# Side-chain edits in a minibinder for a Desulfobacterales zinc ribbon protein

The target is a zinc ribbon domain-containing protein from Desulfobacterales.

Target sequence: MPEEIYSYDVRCRTCHTLFKVQLFESHEKNLFLADKKDWYCEKCKKEYFSKQTEKLTRAQQAIGLPELKGSQKMVSWAVKIRAELMNKADYLKKSLKFENDDERELSGKAFEKFFKEWQGKTDAKWWIDRRKMSVQAISKRVEEISESIEKK

Starting binder sequence: GMIEKLKKVLEEIEKNPNVSASDIFEQLFEISDEYGDPKLDEYVDEFSTYIGAQDDPDFAEIYGDNKYILRKIKRALRELIYGN

Structure prediction before any mutation:
Amino acid sequence: MPEEIYSYDVRCRTCHTLFKVQLFESHEKNLFLADKKDWYCEKCKKEYFSKQTEKLTRAQQAIGLPELKGSQKMVSWAVKIRAELMNKADYLKKSLKFENDDERELSGKAFEKFFKEWQGKTDAKWWIDRRKMSVQAISKRVEEISESIEKK
Amino acid sequence: GMIEKLKKVLEEIEKNPNVSASDIFEQLFEISDEYGDPKLDEYVDEFSTYIGAQDDPDFAEIYGDNKYILRKIKRALRELIYGN
Repeated sequence: MPEEIYSYDVRCRTCHTLFKVQLFESHEKNLFLADKKDWYCEKCKKEYFSKQTEKLTRAQQAIGLPELKGSQKMVSWAVKIRAELMNKADYLKKSLKFENDDERELSGKAFEKFFKEWQGKTDAKWWIDRRKMSVQAISKRVEEISESIEKK
Repeated sequence: GMIEKLKKVLEEIEKNPNVSASDIFEQLFEISDEYGDPKLDEYVDEFSTYIGAQDDPDFAEIYGDNKYILRKIKRALRELIYGN
């Protein structure tokens, strides 16, 4: 016999369809969750996350990022990862302070080249493999680019 | 094969019940991409919404809970490996 499975009838918050959910806590806690939390059937849940992916894709296209290549599932995940990494890079750029205009201009050129490198990363898997990239790693790459510019 | 790789993923979850669901999902995602099995693809699609929920304040308490996601993954793996 498999483990006893507790199923609860819930109503989709979006389409109001009744459906069953399986919950793994105590019966009392499961009843609370079933009664008090918003539930979404599989269809509405998929539609919600699909719309979020479209929103992120349009925002990324608006700033010049290319369409990512990969399976639909790879692209959906990678678009979110790319958005998060872009936010990290933008935060880093905005947080930097400069002693003079020459440093400010060099940093601007370095970030421009850095973002251009990222514009060349069109494979969804490239982004997924780097989903845990730190602000420090981004900073290191930008510094390397700055040094390259100075040697010229 | 695919079944042998799925068995390794299940073993990892059983050895470390607190493993990151996102890391497990990445492994399943790579297996799905390599083999193209329709049933695994359906499960990976379902799990992608749970992984997406981990950062979504409207969904995160239940759908984004690491333990909840791992339990769903384990059930799917047992079905794919053993046919149950």

All structures and binding effects here are computed predictions, not experimental measurements.

## Asp23 to Ser, Glu26 to Tyr

Changing binder Asp23 to Ser and Glu26 to Tyr leaves predicted binding about the same as for the parent, meaning the best design so far. On helix 2, Asp23 gives up salt bridges to target Arg131 and Lys132. Tyr26 still rests against Arg131, but loses glutamate's charge pairing with it and the contact with target Trp77. Removing a negative charge near target Asp129 may offset these losses. The starting design remains the parent.

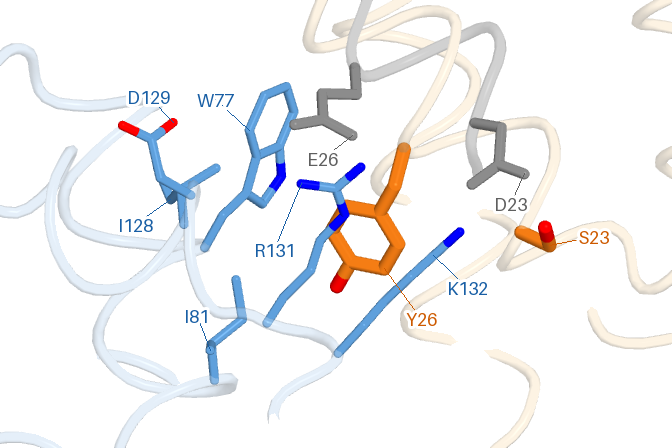
Asp23 to Ser and Glu26 to Tyr, with old side chains gray, new ones orange, and target residues including Trp77, Arg131 and Lys132 blue. In every panel, a dashed line is a polar contact in that particular model; the text goes by what most predictions agree on, which may be fewer bonds.

## Tyr50 to Phe, Glu61 to Met, Arg71 to Lys

When it comes to Tyr50 to Phe, Glu61 to Met and Arg71 to Lys, predicted binding gets worse. In the parent, Tyr50 grazes target Lys45, Glu61 pairs with target Lys37, and Arg71 lies against target Phe24. Methionine cannot form that salt bridge, a plausible cost, but the mutant has no reliably modelled complex to reveal the cause. The edits are dropped.

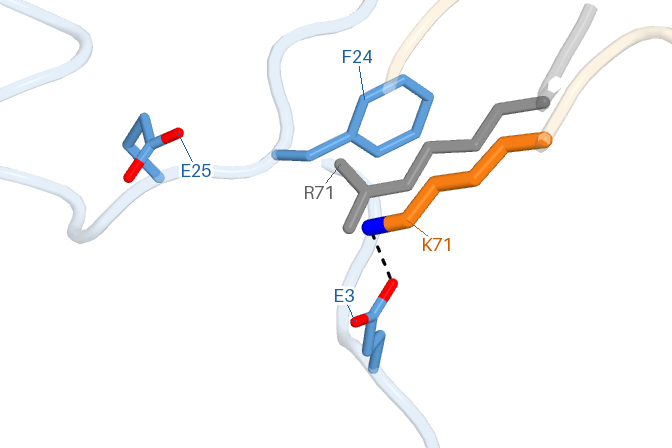
Arg71 to Lys, with target Glu3, Phe24 and Glu25.

## Asp45 to Leu

Predicted binding under Asp45 to Leu is improved. This helix 3 position trades a salt bridge with target Lys46 for contact with target Gln72, while staying against target Lys73. Leucine may suit the hydrocarbon stretches of those polar side chains. Contacts also shift on helix 2, where binder Phe29 gains target Trp77 and Ile128, so the benefit could be indirect. This mutant becomes the parent.

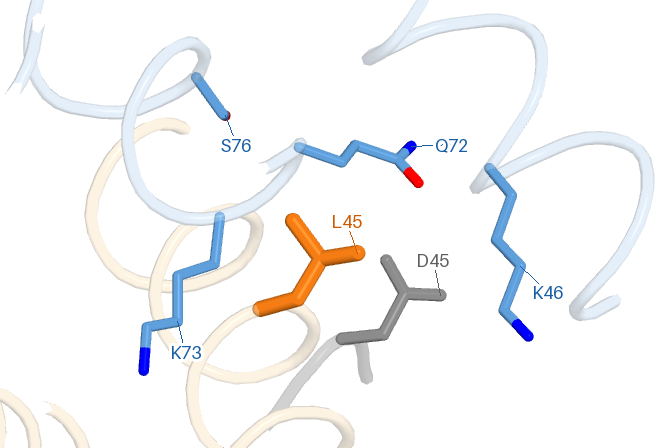
Asp45 to Leu, with target Lys46, Gln72 and Lys73.

## Ser32 to Asp, Ser48 to Arg

As far as predicted binding goes, Ser32 to Asp with Ser48 to Arg is detrimental. Locally both look reasonable: Asp32 turns a hydrogen bond with target Lys73 into a salt bridge, and Arg48 reaches target Trp77 where serine only brushed target Ser76. However, binder Leu45, Tyr50 and Ala53 lose contacts, suggesting that helix 3 sits less snugly. The parent stays.

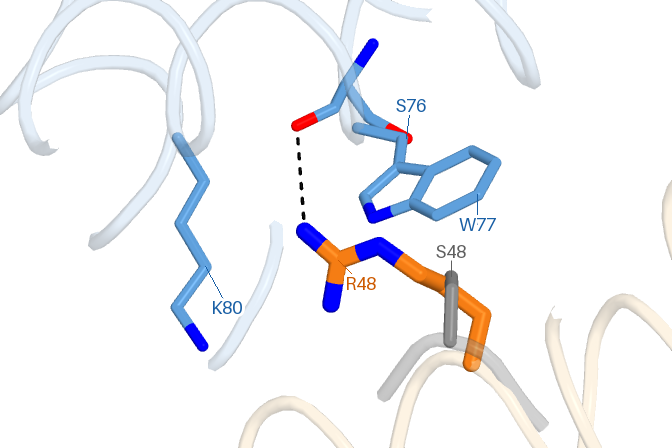
Ser48 to Arg, with target Ser76, Trp77 and Lys80.

## Phe29 to Ile, Gly52 to Asp

The edits here are Phe29 to Ile and Gly52 to Asp, and the mutant is predicted to bind far more tightly than the parent. The smaller Ile29 keeps target Lys73, Met74 and Trp77 but lets go of Ile128. Where glycine scarcely reached target Lys80, Asp52 forms a salt bridge with it and also meets target Phe49. Binder Ser22 and Asp23 gain polar contacts with target Arg131. Filling the space at 52 and refitting helix 2 may both help, though their contributions cannot be separated. Both edits carry forward.

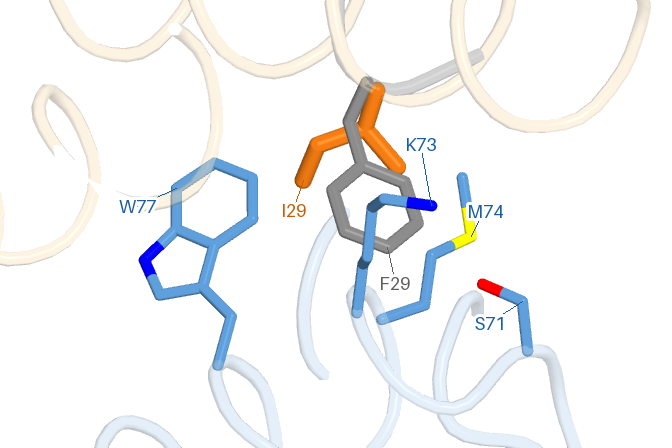
Phe29 to Ile, with the old binder laid onto the new pose beside target Lys73, Met74 and Trp77.

## Gly1 to Met, Glu46 to Asp, Asp52 to Tyr

Gly1 to Met, Glu46 to Asp and Asp52 to Tyr are worth a look, because together they hardly move predicted binding. Position 1 has no lasting contact either way. Asp46 leaves the like-charged target Glu42 and pairs with target Lys46. Tyr52 loses the salt bridge but lies against target Phe49, Trp77 and Lys80, so added packing may replace charge attraction. The parent is retained.

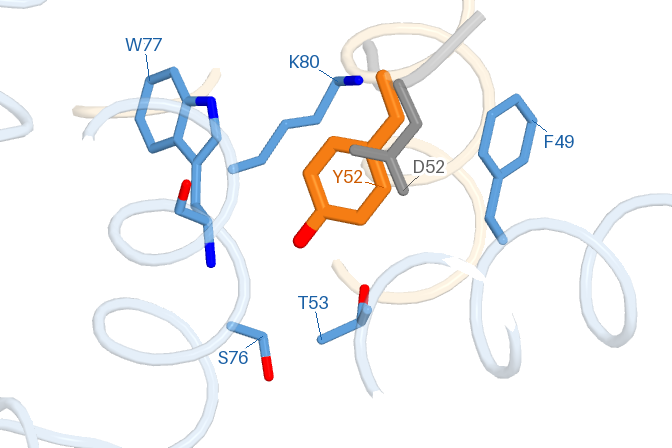
Asp52 to Tyr, with target Phe49, Trp77 and Lys80.

## Asp41 to Glu, Thr49 to Tyr

Asp41 to Glu with Thr49 to Tyr greatly weakens predicted binding. Despite keeping its charge, Glu41 loses the salt bridge to target Lys73. Binder Thr49 nestles among target Lys45, Lys46 and Phe49, whereas tyrosine loses Lys45. The longer acid may be poorly placed, or the ring too bulky for its site. Neither edit is kept.

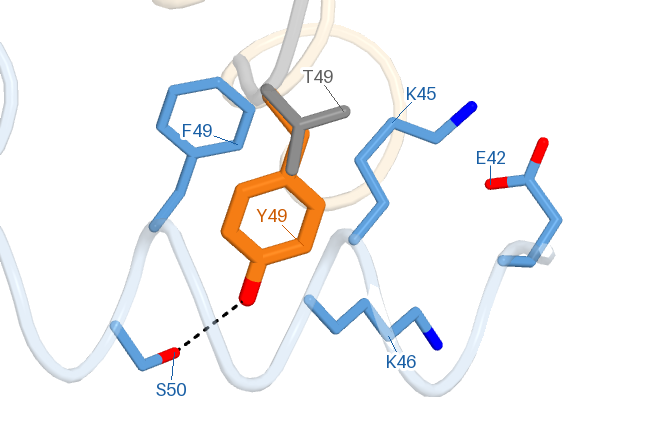
Thr49 to Tyr, with target Lys45, Lys46 and Phe49.

## Leu45 to Asp

When it comes to Leu45 to Asp, predicted binding stays about where it was. In this parent, leucine only skims target Lys46, and aspartate restores the salt bridge to it. Leucine's earlier advantage therefore seems to depend on the surrounding interface, which has since changed at binder positions 29 and 52. The parent keeps Leu45.

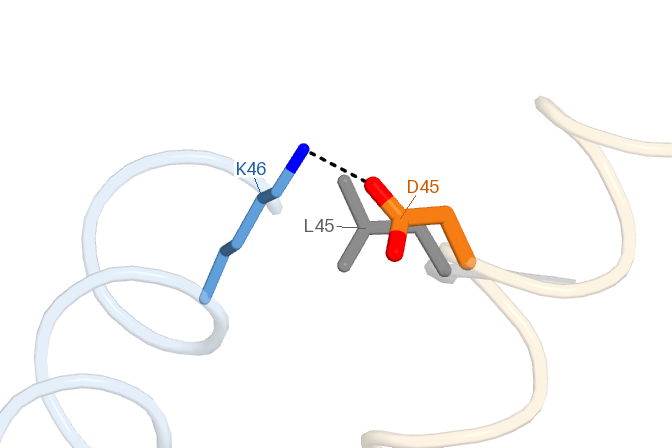
Leu45 to Asp, with target Lys46.

## Glu30 to Ser, Asp52 to Tyr

Predicted binding under Glu30 to Ser and Asp52 to Tyr is roughly preserved. The short Ser30 loses glutamate's salt bridge to target Lys125. Tyr52 again exchanges charge pairing with target Lys80 for broader packing, now also hydrogen bonding to the backbone of target Trp77. These gains may balance the losses, and the parent is unchanged.

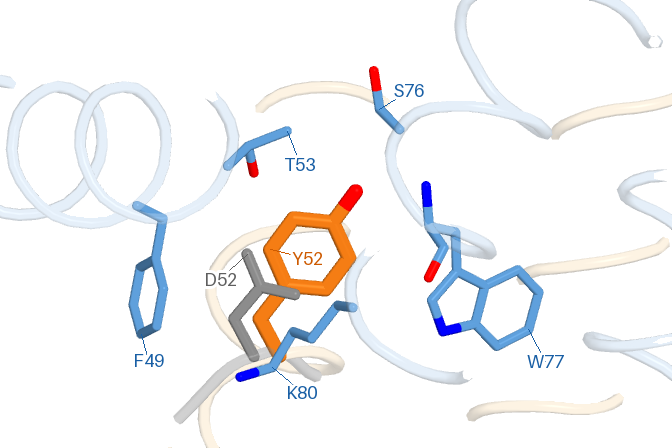
Asp52 to Tyr, shown with target Phe49, Ser76, Trp77 and Lys80.

## Asp52 to Leu, Arg71 to Gln

For predicted binding, Asp52 to Leu with Arg71 to Gln is detrimental. Leu52 still touches target Phe49 and Lys80, and Gln71 still touches target Phe24, but the salt bridges to target Lys80 and Glu3 disappear. Leucine hydrogen bonds to Lys80 through its backbone, yet lacks tyrosine's reach to target Trp77 and may compensate less well. Either edit could be responsible, and both are dropped.

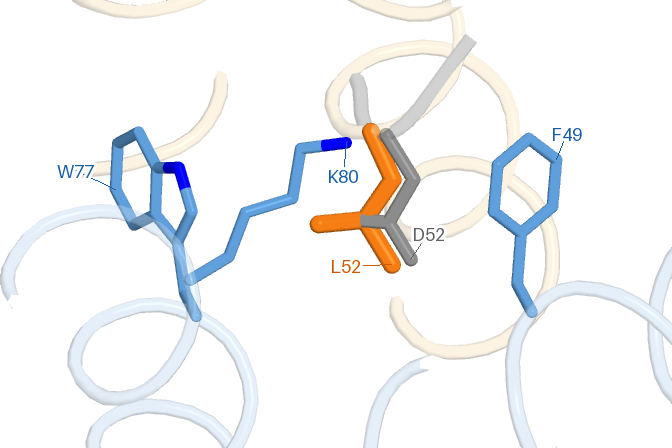
Asp52 to Leu, with target Phe49, Trp77 and Lys80.

## Asp23 to Gln, Glu26 to Asp

The edits under evaluation are Asp23 to Gln and Glu26 to Asp, and the mutant is predicted to bind far more loosely than the parent. The parent's Asp23 pairs with target Arg131 and Lys132, while its Glu26 pairs with target Lys125 and Arg131 and lies along Trp77 and Ile128. The mutant cannot be placed on the target with confidence, so any explanation is tentative. Gln23 has no charge, and the shorter Asp26 may lose reach while still repelling target Asp129. The parent stands.

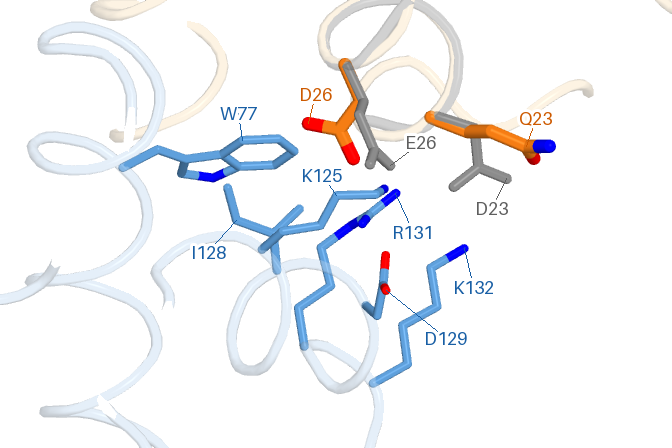
Asp23 to Gln and Glu26 to Asp, with the mutant laid onto the parent's pose beside target Lys125, Asp129, Arg131 and Lys132.

## Glu30 to Met

Glu30 to Met is worth a look, because it makes little difference to predicted binding. A salt bridge with target Lys125 gives way to nonpolar contact with target Met74. Since this edit comes alone, it suggests that the salt bridge is replaceable. The parent keeps Glu30.

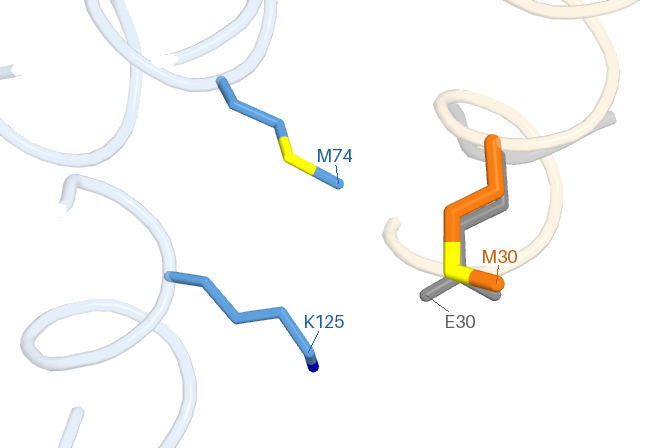
Glu30 to Met, with target Met74 and Lys125.

## Ser20 to Asp, Arg71 to Asn, Arg75 to Leu

Together, Ser20 to Asp, Arg71 to Asn and Arg75 to Leu strengthen predicted binding. In a binder loop, Asp20 converts a hydrogen bond with target Lys132 into a salt bridge. On helix 5, Asn71 gives up target Glu3 but stays against target Phe24, which binder Lys72 now also touches. Leu75 exchanges a hydrogen bond to target Gln22 for hydrophobic contact with target Ile5. Better charge matching and nonpolar packing may both contribute. All three edits pass into the new parent.

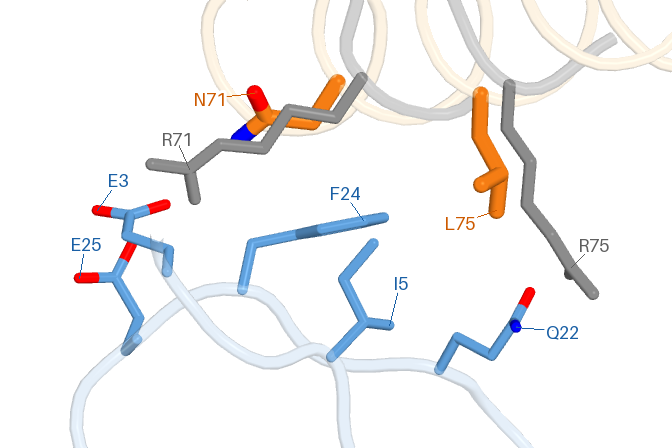
Arg71 to Asn and Arg75 to Leu, with target Glu3, Ile5, Gln22 and Phe24.

## Glu30 to Asp, Asp33 to Asn, Asp55 to Arg

With Glu30 to Asp, Asp33 to Asn and Asp55 to Arg, predicted binding stays about level. Arg55 replaces a like-charge approach to target Glu84 with a salt bridge. Meanwhile, Asp30 loses target Met74 and Lys125, and Asn33 holds target Lys73 by a hydrogen bond instead of a salt bridge. The effects may cancel, and none of the edits is kept.

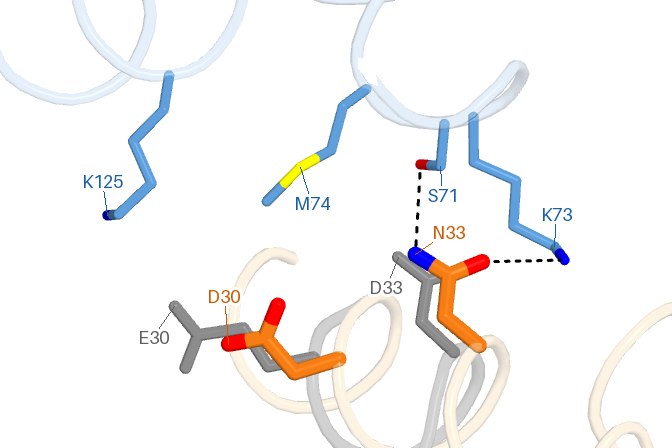
Glu30 to Asp and Asp33 to Asn, with target Ser71, Lys73, Met74 and Lys125.

## Glu26 to Tyr, Glu46 to Asp, Tyr50 to Phe

Predicted binding under Glu26 to Tyr, Glu46 to Asp and Tyr50 to Phe is essentially preserved. Tyr26 loses glutamate's salt bridges but stays against target Trp77 and Ile128 and hydrogen bonds to target Lys125 and Asp129. Reach may thus matter more than charge here. Asp46 gains a salt bridge to target Lys46, while Phe50, lacking a hydroxyl, loses the hydrogen bond to target Glu42. The parent remains.

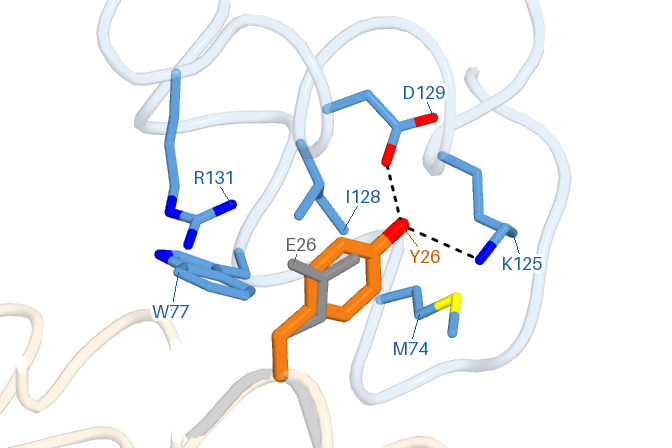
Glu26 to Tyr, with target Trp77, Lys125, Ile128 and Asp129.

## Asp33 to Tyr, Tyr63 to Trp

As far as predicted binding goes, Asp33 to Tyr with Tyr63 to Trp is strongly detrimental. Tyr33 touches target Ser71 but loses aspartate's hydrogen bond to it and the salt bridge to target Lys73. Trp63 still lies among target Trp39, Tyr40 and Lys45, but lacks tyrosine's hydrogen bond to the Tyr40 backbone. Larger rings apparently fail to replace these polar contacts, though the cost cannot be assigned to one edit. Both are dropped.

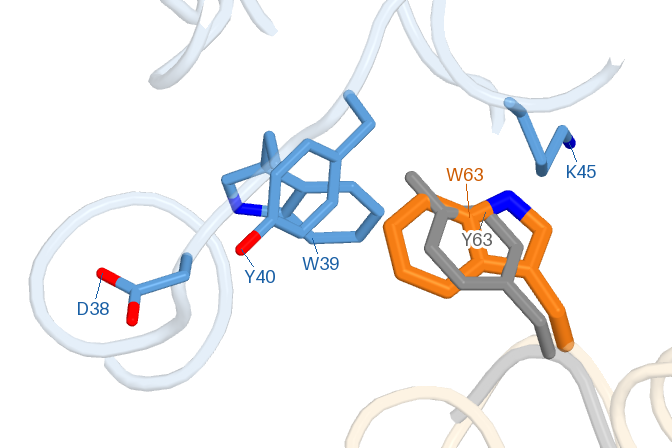
Tyr63 to Trp, with target Trp39, Tyr40 and Lys45.

## Glu46 to Arg, Asp52 to Tyr

The edits here are Glu46 to Arg and Asp52 to Tyr, and the mutant is predicted to bind about as tightly as the parent. Arg46 removes the like charge beside target Glu42 but forms no salt bridge with it. Tyr52 again trades its charge pairing for packing and a backbone hydrogen bond at target Trp77, seemingly an even exchange. The parent is kept.

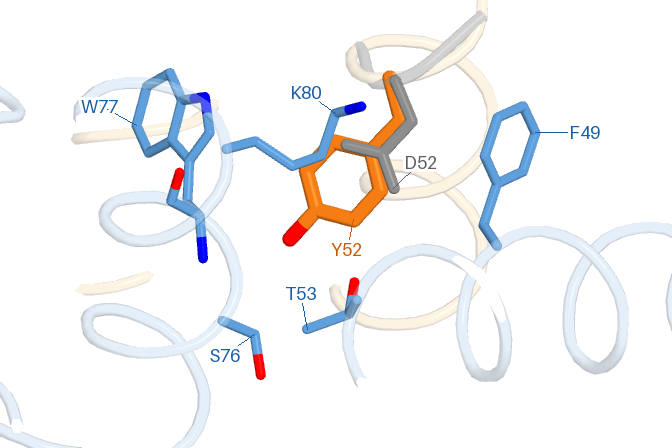
Asp52 to Tyr, beside target Phe49, Thr53, Trp77 and Lys80.

## The resulting design and the target's preferences

The best design overall carries Ser20 to Asp, Phe29 to Ile, Asp45 to Leu, Gly52 to Asp, Arg71 to Asn and Arg75 to Leu. Its predicted binding is far better than the starting design's, and its interface is modelled with confidence.

Final binder sequence: GMIEKLKKVLEEIEKNPNVDASDIFEQLIEISDEYGDPKLDEYVLEFSTYIDAQDDPDFAEIYGDNKYILNKIKLALRELIYGN

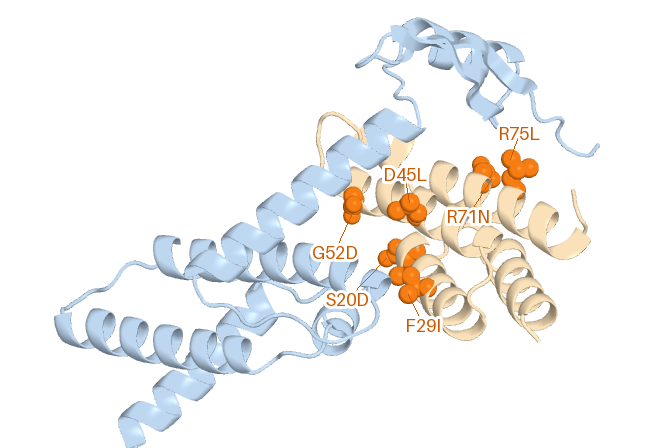
The whole final complex, with the target pale blue, the binder pale orange, and side chains that differ from the start as orange spheres.

The predictions favor acidic binder residues facing the target's basic ones: Asp20, Asp23 and Glu26 at the target's Lys125, Arg131 and Lys132 patch, Asp33 and Asp41 at target Lys73, and Asp52 at target Lys80. Tyrosine appears tolerated at binder positions 26 and 52, where it offers packing and hydrogen bonds in place of charge. Positions 30 and 46 accept varied side chains, and the preference at 45 depends on context.

The favored packing puts binder Phe25 and Ile29 against target Trp77, a compact Thr49 against target Lys45, Lys46 and Phe49, and binder Phe59, Ile62 and Tyr63 over the target's aromatic surface of Trp39, Tyr40, Tyr48 and Phe49. Binder helix 5 covers target Phe24 and presents a nonpolar Leu75 to target Ile5.

Because the unfavorable edits come in combinations, cautions about single positions are inferences. In the binder, the predictions argue against bulky residues at 48 and 49, shortening the acid at 26 or lengthening it at 41, and giving up the polar contacts at 33, 61 and 63 for bulk or hydrophobicity alone.